# Designing a minibinder against a DUF4365 domain-containing protein

The target is a DUF4365 domain-containing protein from Alphaproteobacteria.

Target sequence: METRPTFPGPSSGQLGTAAEILVACQLMIASGGRLSSYVPLVDADGIDVMIHDKVTHRAIGLQIKSWTFQGAARPQTVQFDIRTSTWRDDPALYLLAVAIDGENARLESAWLLPSGDVHTVARQGRQKMSLAPNHRATSKDRYSAFRMHHMAEVAEALIAAFEA

Starting binder: GSISDTVTLEGTSDEDDVQVSANRTKDIEADFSAEAVERTDDEITYEVDIEAYPDNINDGTVTVTLEAKSGGTVTVTADVVAN

Here is the predicted structure of the unmutated complex.
């Protein structure tokens, strides 16, 4: 009898939660402690992580969508989905789409969008909007204006938005 | 122009277990999406749309891949022509 069963890898729910926690932790570190991250106890209002700025005393909510690579293969573009019925244009809401190296638990790419800009780039389907960004650094797709290469850039973009 | 096709991914009934991605020949400007339109206990049928951007100046191909955690995989390939 084998002493350890074989598992097919993390579930989609496990990967989504891991991405949210990774983002929450990395934003606090990347901002040098200026930003504080709060994880809601309930899944309400489409907010996965709340970010508070200790300097301006302002806060925003992040909806996080993740794609986790489970090997060495890297497709050029990946699809992120947002449910149309629950998405809101709210100045205190941002979409953060993240592509993660699953083997090293490390951010590879991100796109940070104010909620009002999502409709300008997303493809509208029947029940969802989708984003299909090319994650190569040289991409000039319509998502490239929102592209972040590491969490420090995300932290700086949020700080700039808080100070505006 | 847009190209639309339907494909069926076997071995799953849970969209959350499916990842959608694409590869393109180098400089084409094209978009894609895949959206589930039907499912059963053991498979999901997707409508896959592939669309050249209005300002695309290159010929090429787009290959969209749908992959379930169960290991099922299907692809859709479309030719994209310069505008």
């Amino acid at each position: 009898m084998e002493t350890r069963p074989t598992f097919p890898g993390p579930s989609s729910g496990q990967l989504g939660t891991a991405a949210e926690i990774l983002v929450a932790c990395q934003l606090m570190i990347a901002s040098g402690g200026r930003l504080s991250s709060y994880v809601p106890l309930v899944d309400a209002d489409g907010i996965d992580v709340m970010i508070h700025d200790k300097v301006t005393h302002r806060a925003i909510g992040l909806q996080i969508k993740s794609w986790t690579f489970q090997g060495a293969a890297r497709p050029q573009t990946v699809q992120f989905d947002i449910r149309t019925s629950t998405w809101r244009d709210d100045p205190a809401l941002y979409l953060l789409a993240v592509a993660i190296d699953g083997e090293n638990a490390r951010l590879e790419s991100a796109w940070l969008l104010p909620s009002g800009d999502v409709h300008t780039v997303a493809r509208q389907g029947r029940q969802k909007m989708s984003l299909a960004p090319n994650h190569r650094a040289t991409s000039k797709d319509r998502y490239s204006a929102f592209r972040m290469h590491h969490m420090a850039e995300v932290a700086e973009a949020l700080i700039a938005a808080f100070e505006a | 122009g847009s190209i639309s096709d339907t494909v069926t991914l076997e071995g799953t009934s849970d969209e959350d277990d499916v990842q959608v991605s694409a590869n393109r020949t180098k400089d084409i400007e094209a978009d894609f999406s895949a959206e589930a339109v039907e499912r059963t206990d053991d498979e999901i049928t997707y409508e896959v749309d592939i669309e050249a951007y209005p300002d695309n100046i290159n010929d090429g191909t787009v290959t969209v891949t749908l992959e379930a955690k169960s290991g099922g995989t299907v692809t859709v390939t479309a030719d994209v022509v310069a505008n």

All structures and outcomes here come from computer predictions, not measurements.

## 1. Q19S and S21R

Binder Gln19 touches target Trp67 and hydrogen-bonds to the Thr68 backbone. On the same strand, binder Ser21 meets target Trp67, Pro75 and Val78. Which way does binding move with Q19S and S21R?

Result: Sharply downward, by prediction. The binder cannot be placed reliably, so no contacts explain the loss, though arginine may be too large for the serine's site.

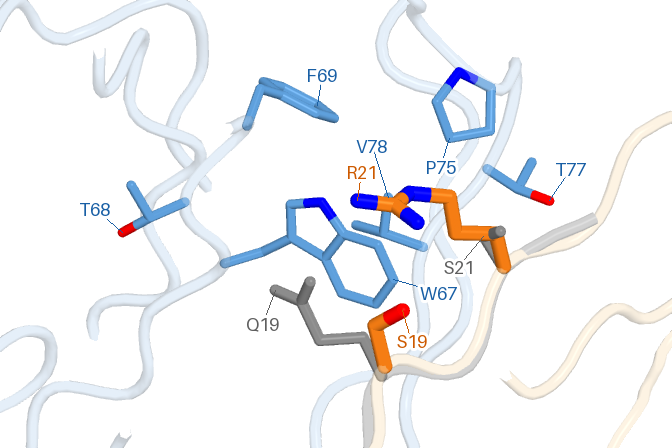
Q19S and S21R overlaid on the earlier pose near target Trp67, Pro75 and Val78, with old side chains gray, new ones orange and target residues blue. Throughout, dashed lines are the polar contacts of just the one model drawn; only those that persist from model to model count as bonds in the text.

## 2. Q19K and F32E

Binder Gln19 contacts target Trp67 and Thr68, while Phe32, on the binder's third strand, rests against target Thr77, Gln79 and Ala132. Are Q19K and F32E worth keeping?

Result: Cut them; predicted binding is far worse, and the binder's position is uncertain. Putting a charge in place of a packed ring is a plausible cause.

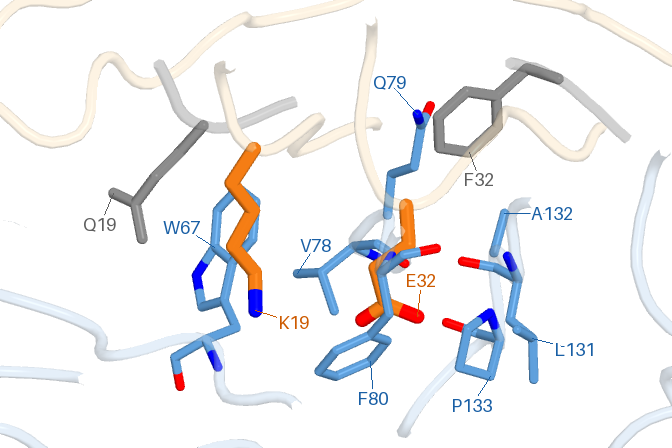
Q19K and F32E overlaid on the earlier pose, near target Trp67, Gln79 and Ala132.

## 3. Q19R and A22G

On the binder's second strand, Gln19 lies against target Trp67, and Ala22 pairs backbone to backbone with target Gln76 and Thr77. Do Q19R and A22G tighten binding?

Result: Yes, predicted binding is much tighter, and this becomes the working design. Binder Arg19 still touches Trp67, and Gly22 preserves the pairing. Binder Arg24 gains contact with target Asn134, and binder Glu29 hydrogen-bonds to target Ser139 and the Lys140 backbone. Arginine may suit the aromatic ring, or glycine may let the strand settle; neither is tested alone.

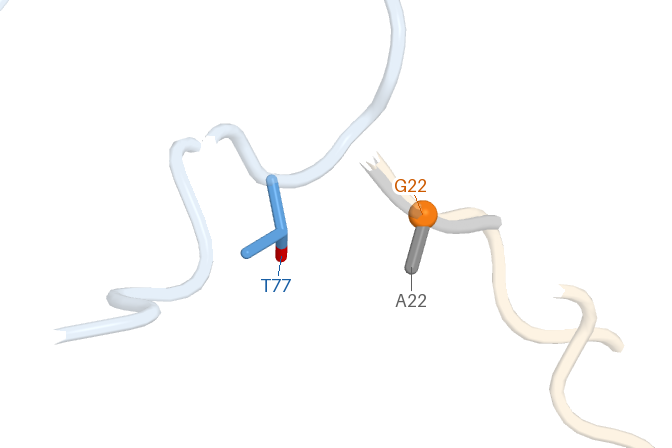
A22G beside target Thr77.

## 4. I28V and F32Y

Binder loop residue Ile28 grazes target Asn134 and Arg136, and binder Phe32 sits against target Thr77 and Ala132. Might I28V and F32Y weaken binding?

Result: Yes, poorer binding is expected, so the pair is dropped. Binder Tyr32 adds a hydrogen bond to Thr77, but Val28 has no lasting contact, and binder Arg24 loses target Thr77 and Asn134. Losses around the loop may outweigh the new bond.

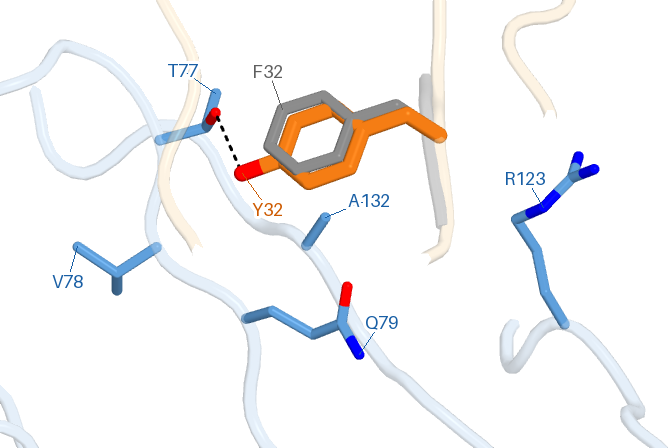
F32Y near target Thr77 and Ala132.

## 5. A34I and E51W

The backbone of binder Ala34 hydrogen-bonds to target Gln79 and Lys128. Glu51, on the binder's fourth strand, forms a salt bridge with target Arg123. In which direction do A34I and E51W shift binding?

Result: Predicted binding deteriorates greatly. Binder Ile34 only brushes its former partners, and Trp51 touches Arg123 without complementing its charge. The added bulk apparently cannot replace the polar bonds.

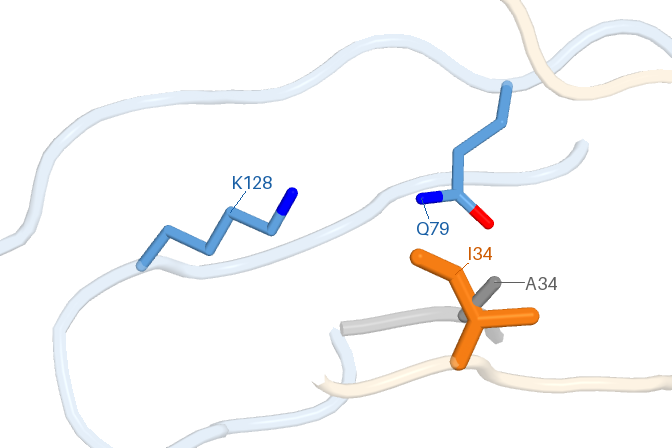
A34I beside target Gln79 and Lys128.

## 6. R19Y and E47Y

Binder Arg19 leans on target Trp67, and Glu47, on the binder's fourth strand, lightly contacts target Arg126. What is the call on R19Y and E47Y: keep, cut or indifferent?

Result: Cut; modelled binding worsens. Binder Tyr19 still meets Trp67, while Tyr47 finds no steady partner. Other contacts are gained, so the contacts do not readily explain the decline.

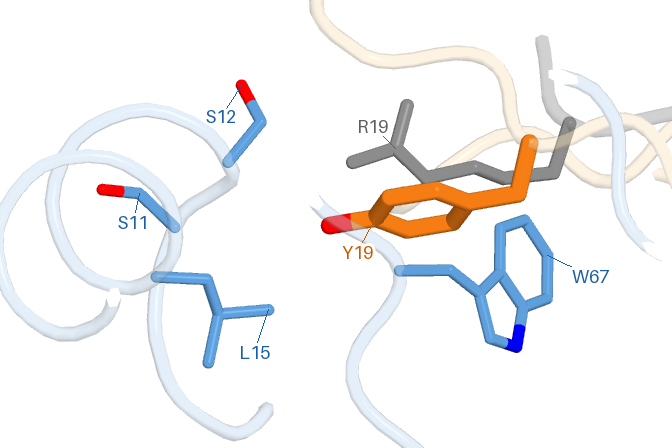
R19Y near target Ser12 and Trp67.

## 7. D27A and F32K

Binder loop residue Asp27 forms a salt bridge with target Arg136, and binder Phe32 covers target Thr77 and Ala132. With D27A and F32K, is binding tighter than in the working design?

Result: No; it is predicted to be far weaker. The salt bridge disappears, and binder Lys32 only skims the ring's site, near the positive target Arg123. Either loss could be responsible.

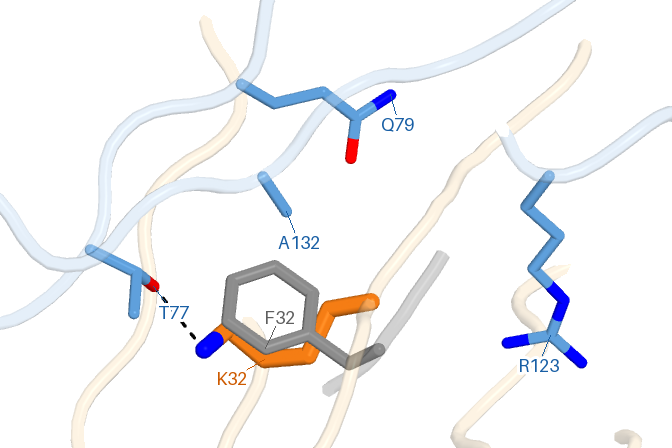
F32K among target Thr77, Gln79, Arg123 and Ala132.

## 8. D31A and A34K

On the binder's third strand, Asp31 touches target Arg123, pairs with Arg142 and hydrogen-bonds to Tyr143. The backbone of binder Ala34 engages target Gln79 and Lys128. Should poorer binding be expected from D31A and A34K?

Result: Yes, much poorer binding is predicted, with no dependable bound arrangement. Removing an acid and adding a base probably suits this positively charged surface badly.

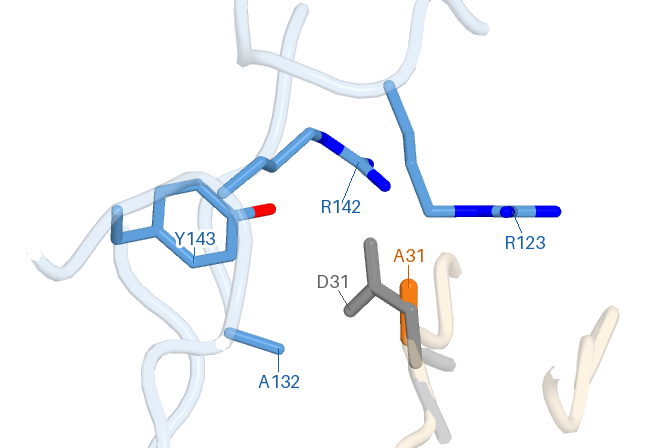
D31A overlaid on the earlier pose, near target Arg123, Arg142 and Tyr143.

## 9. E15R and R24Y

Binder loop residue Glu15 forms a salt bridge with target Lys128. Binder Arg24 hydrogen-bonds to target Gln76 and Thr77 and touches Asn134. Do E15R and R24Y move binding up or down?

Result: Predicted binding is about the same, and the working design stays. Binder Arg15 loses the bridge, while Tyr24 retains both hydrogen bonds and rests on Gln76. Both original side chains may be dispensable, or the effects may cancel.

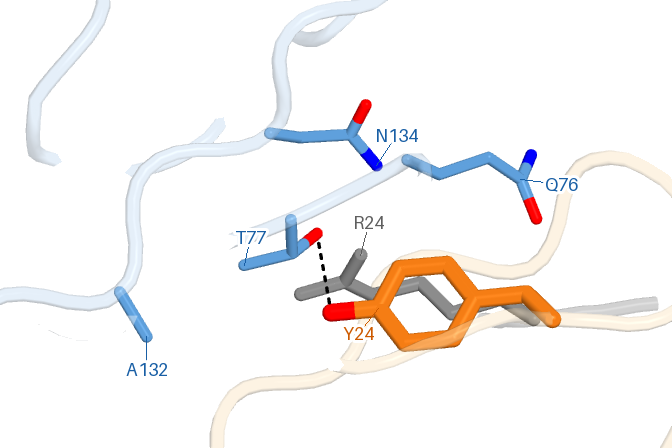
R24Y near target Gln76, Thr77 and Asn134.

## 10. D31L and A34D

Binder Asp31 engages target Arg123, Arg142 and Tyr143, and binder Ala34 bonds through its backbone to target Gln79 and Lys128. Should D31L and A34D be kept or cut?

Result: Cut; computed binding is far worse. Binder Leu31 touches both arginines but loses the salt bridge and hydrogen bond. Binder Asp34 gains a bridge to Lys128 yet lies near target Asp81, where repulsion may offset that gain.

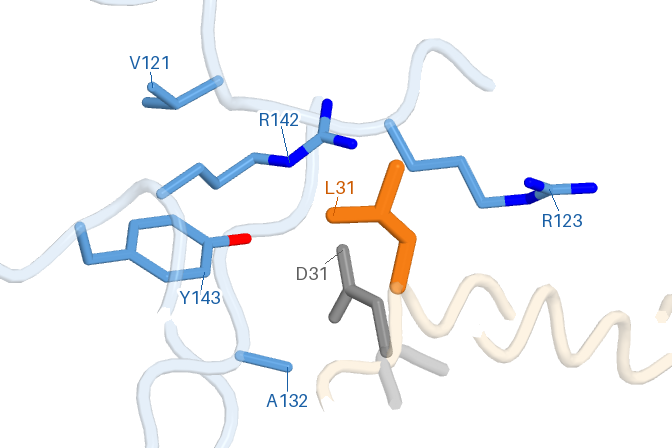
D31L beside target Arg123, Arg142 and Tyr143.

## 11. S21V and E29F

Binder Ser21 fits against target Pro75 and Val78, and binder loop residue Glu29 hydrogen-bonds to target Ser139 and the Lys140 backbone. Does a design with S21V and E29F bind more tightly?

Result: No; predicted binding is much weaker, and the complex is too uncertain to assign contacts. Valine may crowd the strand, and phenylalanine cannot make glutamate's side-chain hydrogen bonds.

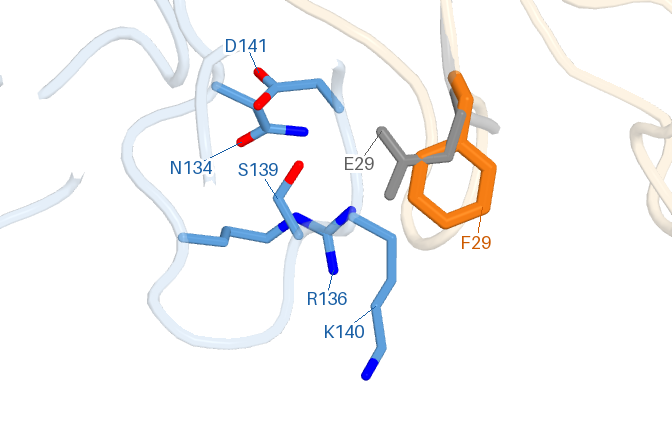
E29F overlaid on the earlier pose, near target Ser139 and Lys140.

## 12. R19P and K69L

Binder Arg19 rests on target Trp67, while binder loop residue Lys69 just reaches target Ser11 and Ser12. Might R19P and K69L make binding poorer?

Result: Yes, far poorer binding is expected, and no trustworthy placement emerges. Proline lacks a backbone hydrogen-bond donor and may distort the strand that pairs with the target.

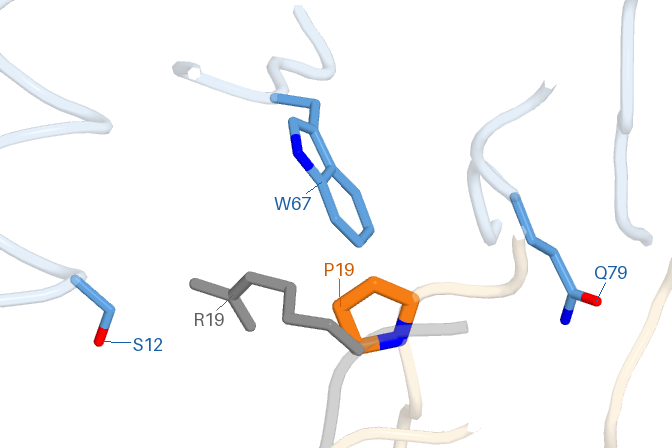
R19P overlaid on the earlier pose, near target Ser12, Trp67 and Gln79.

## 13. S33E and E51Y

Binder Ser33 and Glu51 both hold target Arg123, through a hydrogen bond and a salt bridge respectively. How does binding respond to S33E and E51Y?

Result: It falls steeply in the prediction. Binder Tyr51 lies against Arg123, and binder Glu33 and Asp49 both form salt bridges to it. However, binder Asp27 and Glu29 lose their bonds to target Arg136, Ser139 and Lys140, which may cost more than the new bridges provide.

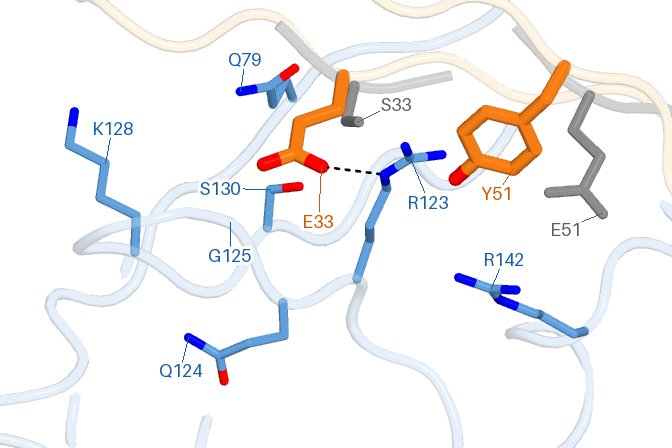
S33E and E51Y near target Arg123, Ser130 and Arg142.

## 14. E35H and Y53R

Binder Glu35 nestles against the target's Gly125 to Lys128 stretch, hydrogen-bonding to its backbone. Binder loop residue Tyr53 touches target Asp141 and Arg142. Keep E35H and Y53R, cut them, or stay indifferent?

Result: Cut; predicted binding worsens greatly. The binder shifts, with His35 trading the backbone bonds for one to target Ser130 and Arg53 retaining only Asp141. The more positive binder may be a poorer match for these arginine-rich loops.

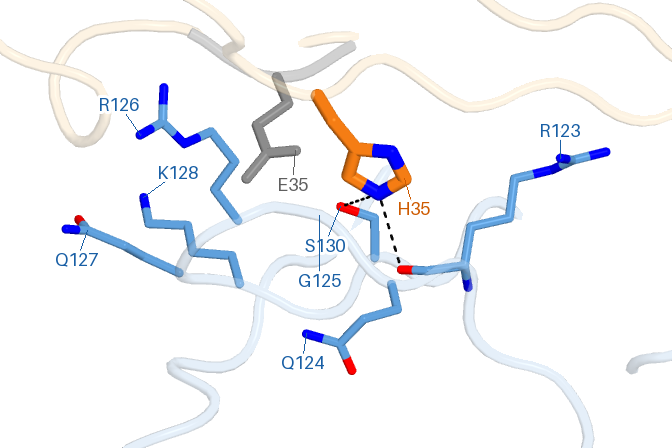
E35H near target Arg123, Gly125 and Ser130.

## 15. R24L and F32E

Binder Arg24 contacts target Gln76, Thr77 and Asn134, and binder Phe32 lies over target Thr77 and Ala132. Do R24L and F32E give tighter binding than the working design?

Result: No; modelled binding is far weaker, with the binder's position unresolved. As in designs 2 and 7, a charge at position 32 is suspect, although it is never tested alone.

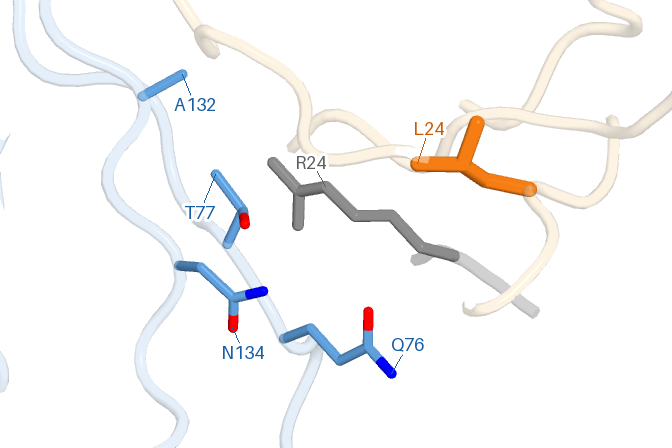
R24L overlaid on the earlier pose, near target Gln76, Thr77 and Asn134.

## 16. R24M and F32Y

Binder Arg24 hydrogen-bonds to target Gln76 and Thr77, and binder Phe32 presses against target Thr77 and Ala132. Might a design with R24M and F32Y bind more poorly?

Result: No; it is predicted to bind better and becomes the working design. Binder Met24 keeps the backbone bond to Gln76 and rests on Thr77. Binder Tyr32 preserves the ring contacts and hydrogen-bonds to both the side chain and backbone of Thr77. Given design 4, any benefit from tyrosine seems to depend on the accompanying substitution.

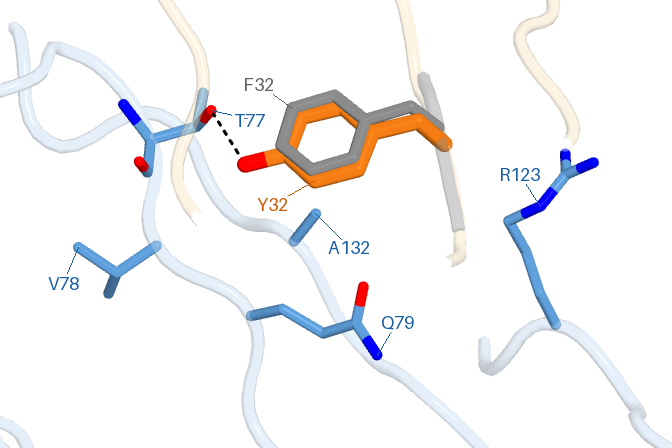
F32Y beside target Thr77 and Ala132.

## 17. G22A and Y32V

Binder Gly22 pairs with target Gln76 and Thr77, while binder Tyr32 bonds to target Thr77 and touches Ala132. Which way do G22A and Y32V take binding?

Result: Downward; predicted binding deteriorates, and the pair is dropped. Binder Ala22 keeps the pairing but loses an extra hydrogen bond to Thr77. Binder Val32 makes only faint contact, probably because it is too short, and has no hydroxyl to offer.

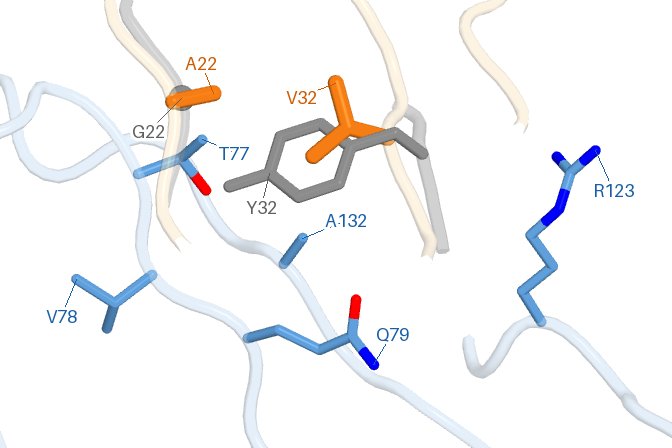
G22A and Y32V near target Thr77, Gln79 and Ala132.

## What does this target want from a binder?

The best is design 16, which carries Q19R, A22G, R24M and F32Y. Its interface is confidently modelled, and its predicted binding is far better than that of the starting binder.

Final binder: GSISDTVTLEGTSDEDDVRVSGNMTKDIEADYSAEAVERTDDEITYEVDIEAYPDNINDGTVTVTLEAKSGGTVTVTADVVAN

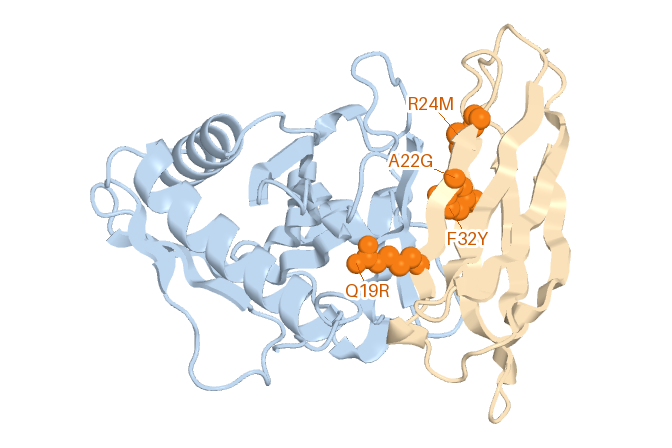
The final complex, with the target pale blue, the binder pale orange and side chains that differ from the start as orange spheres.

The predictions favor a binder strand whose backbone, at positions 20 and 22, pairs with target Gln76, Thr77 and Gln79. The best combination has binder Arg19 against target Trp67, small residues at 21 and 22, and methionine at 24. Position 32 appears to need an aromatic ring over target Thr77 and Ala132, with tyrosine doing best alongside binder Met24.

They also favor acidic and polar side chains facing the target's basic loops. Binder Asp27 pairs with target Arg136, binder Asp31 and Glu51 engage target Arg123 and Arg142, and binder Glu29 and Glu35 hydrogen-bond to the target's backbone. Serine at 33 and alanine at 34 complete this face.

Designs fare worse in prediction when they include proline at 19, larger residues at 21 or 34, a charged or short residue at 32, or the loss of any of those five acids. Because the substitutions all come in pairs, these preferences are inferences. An added salt bridge does not ensure a predicted gain when bonds elsewhere are lost.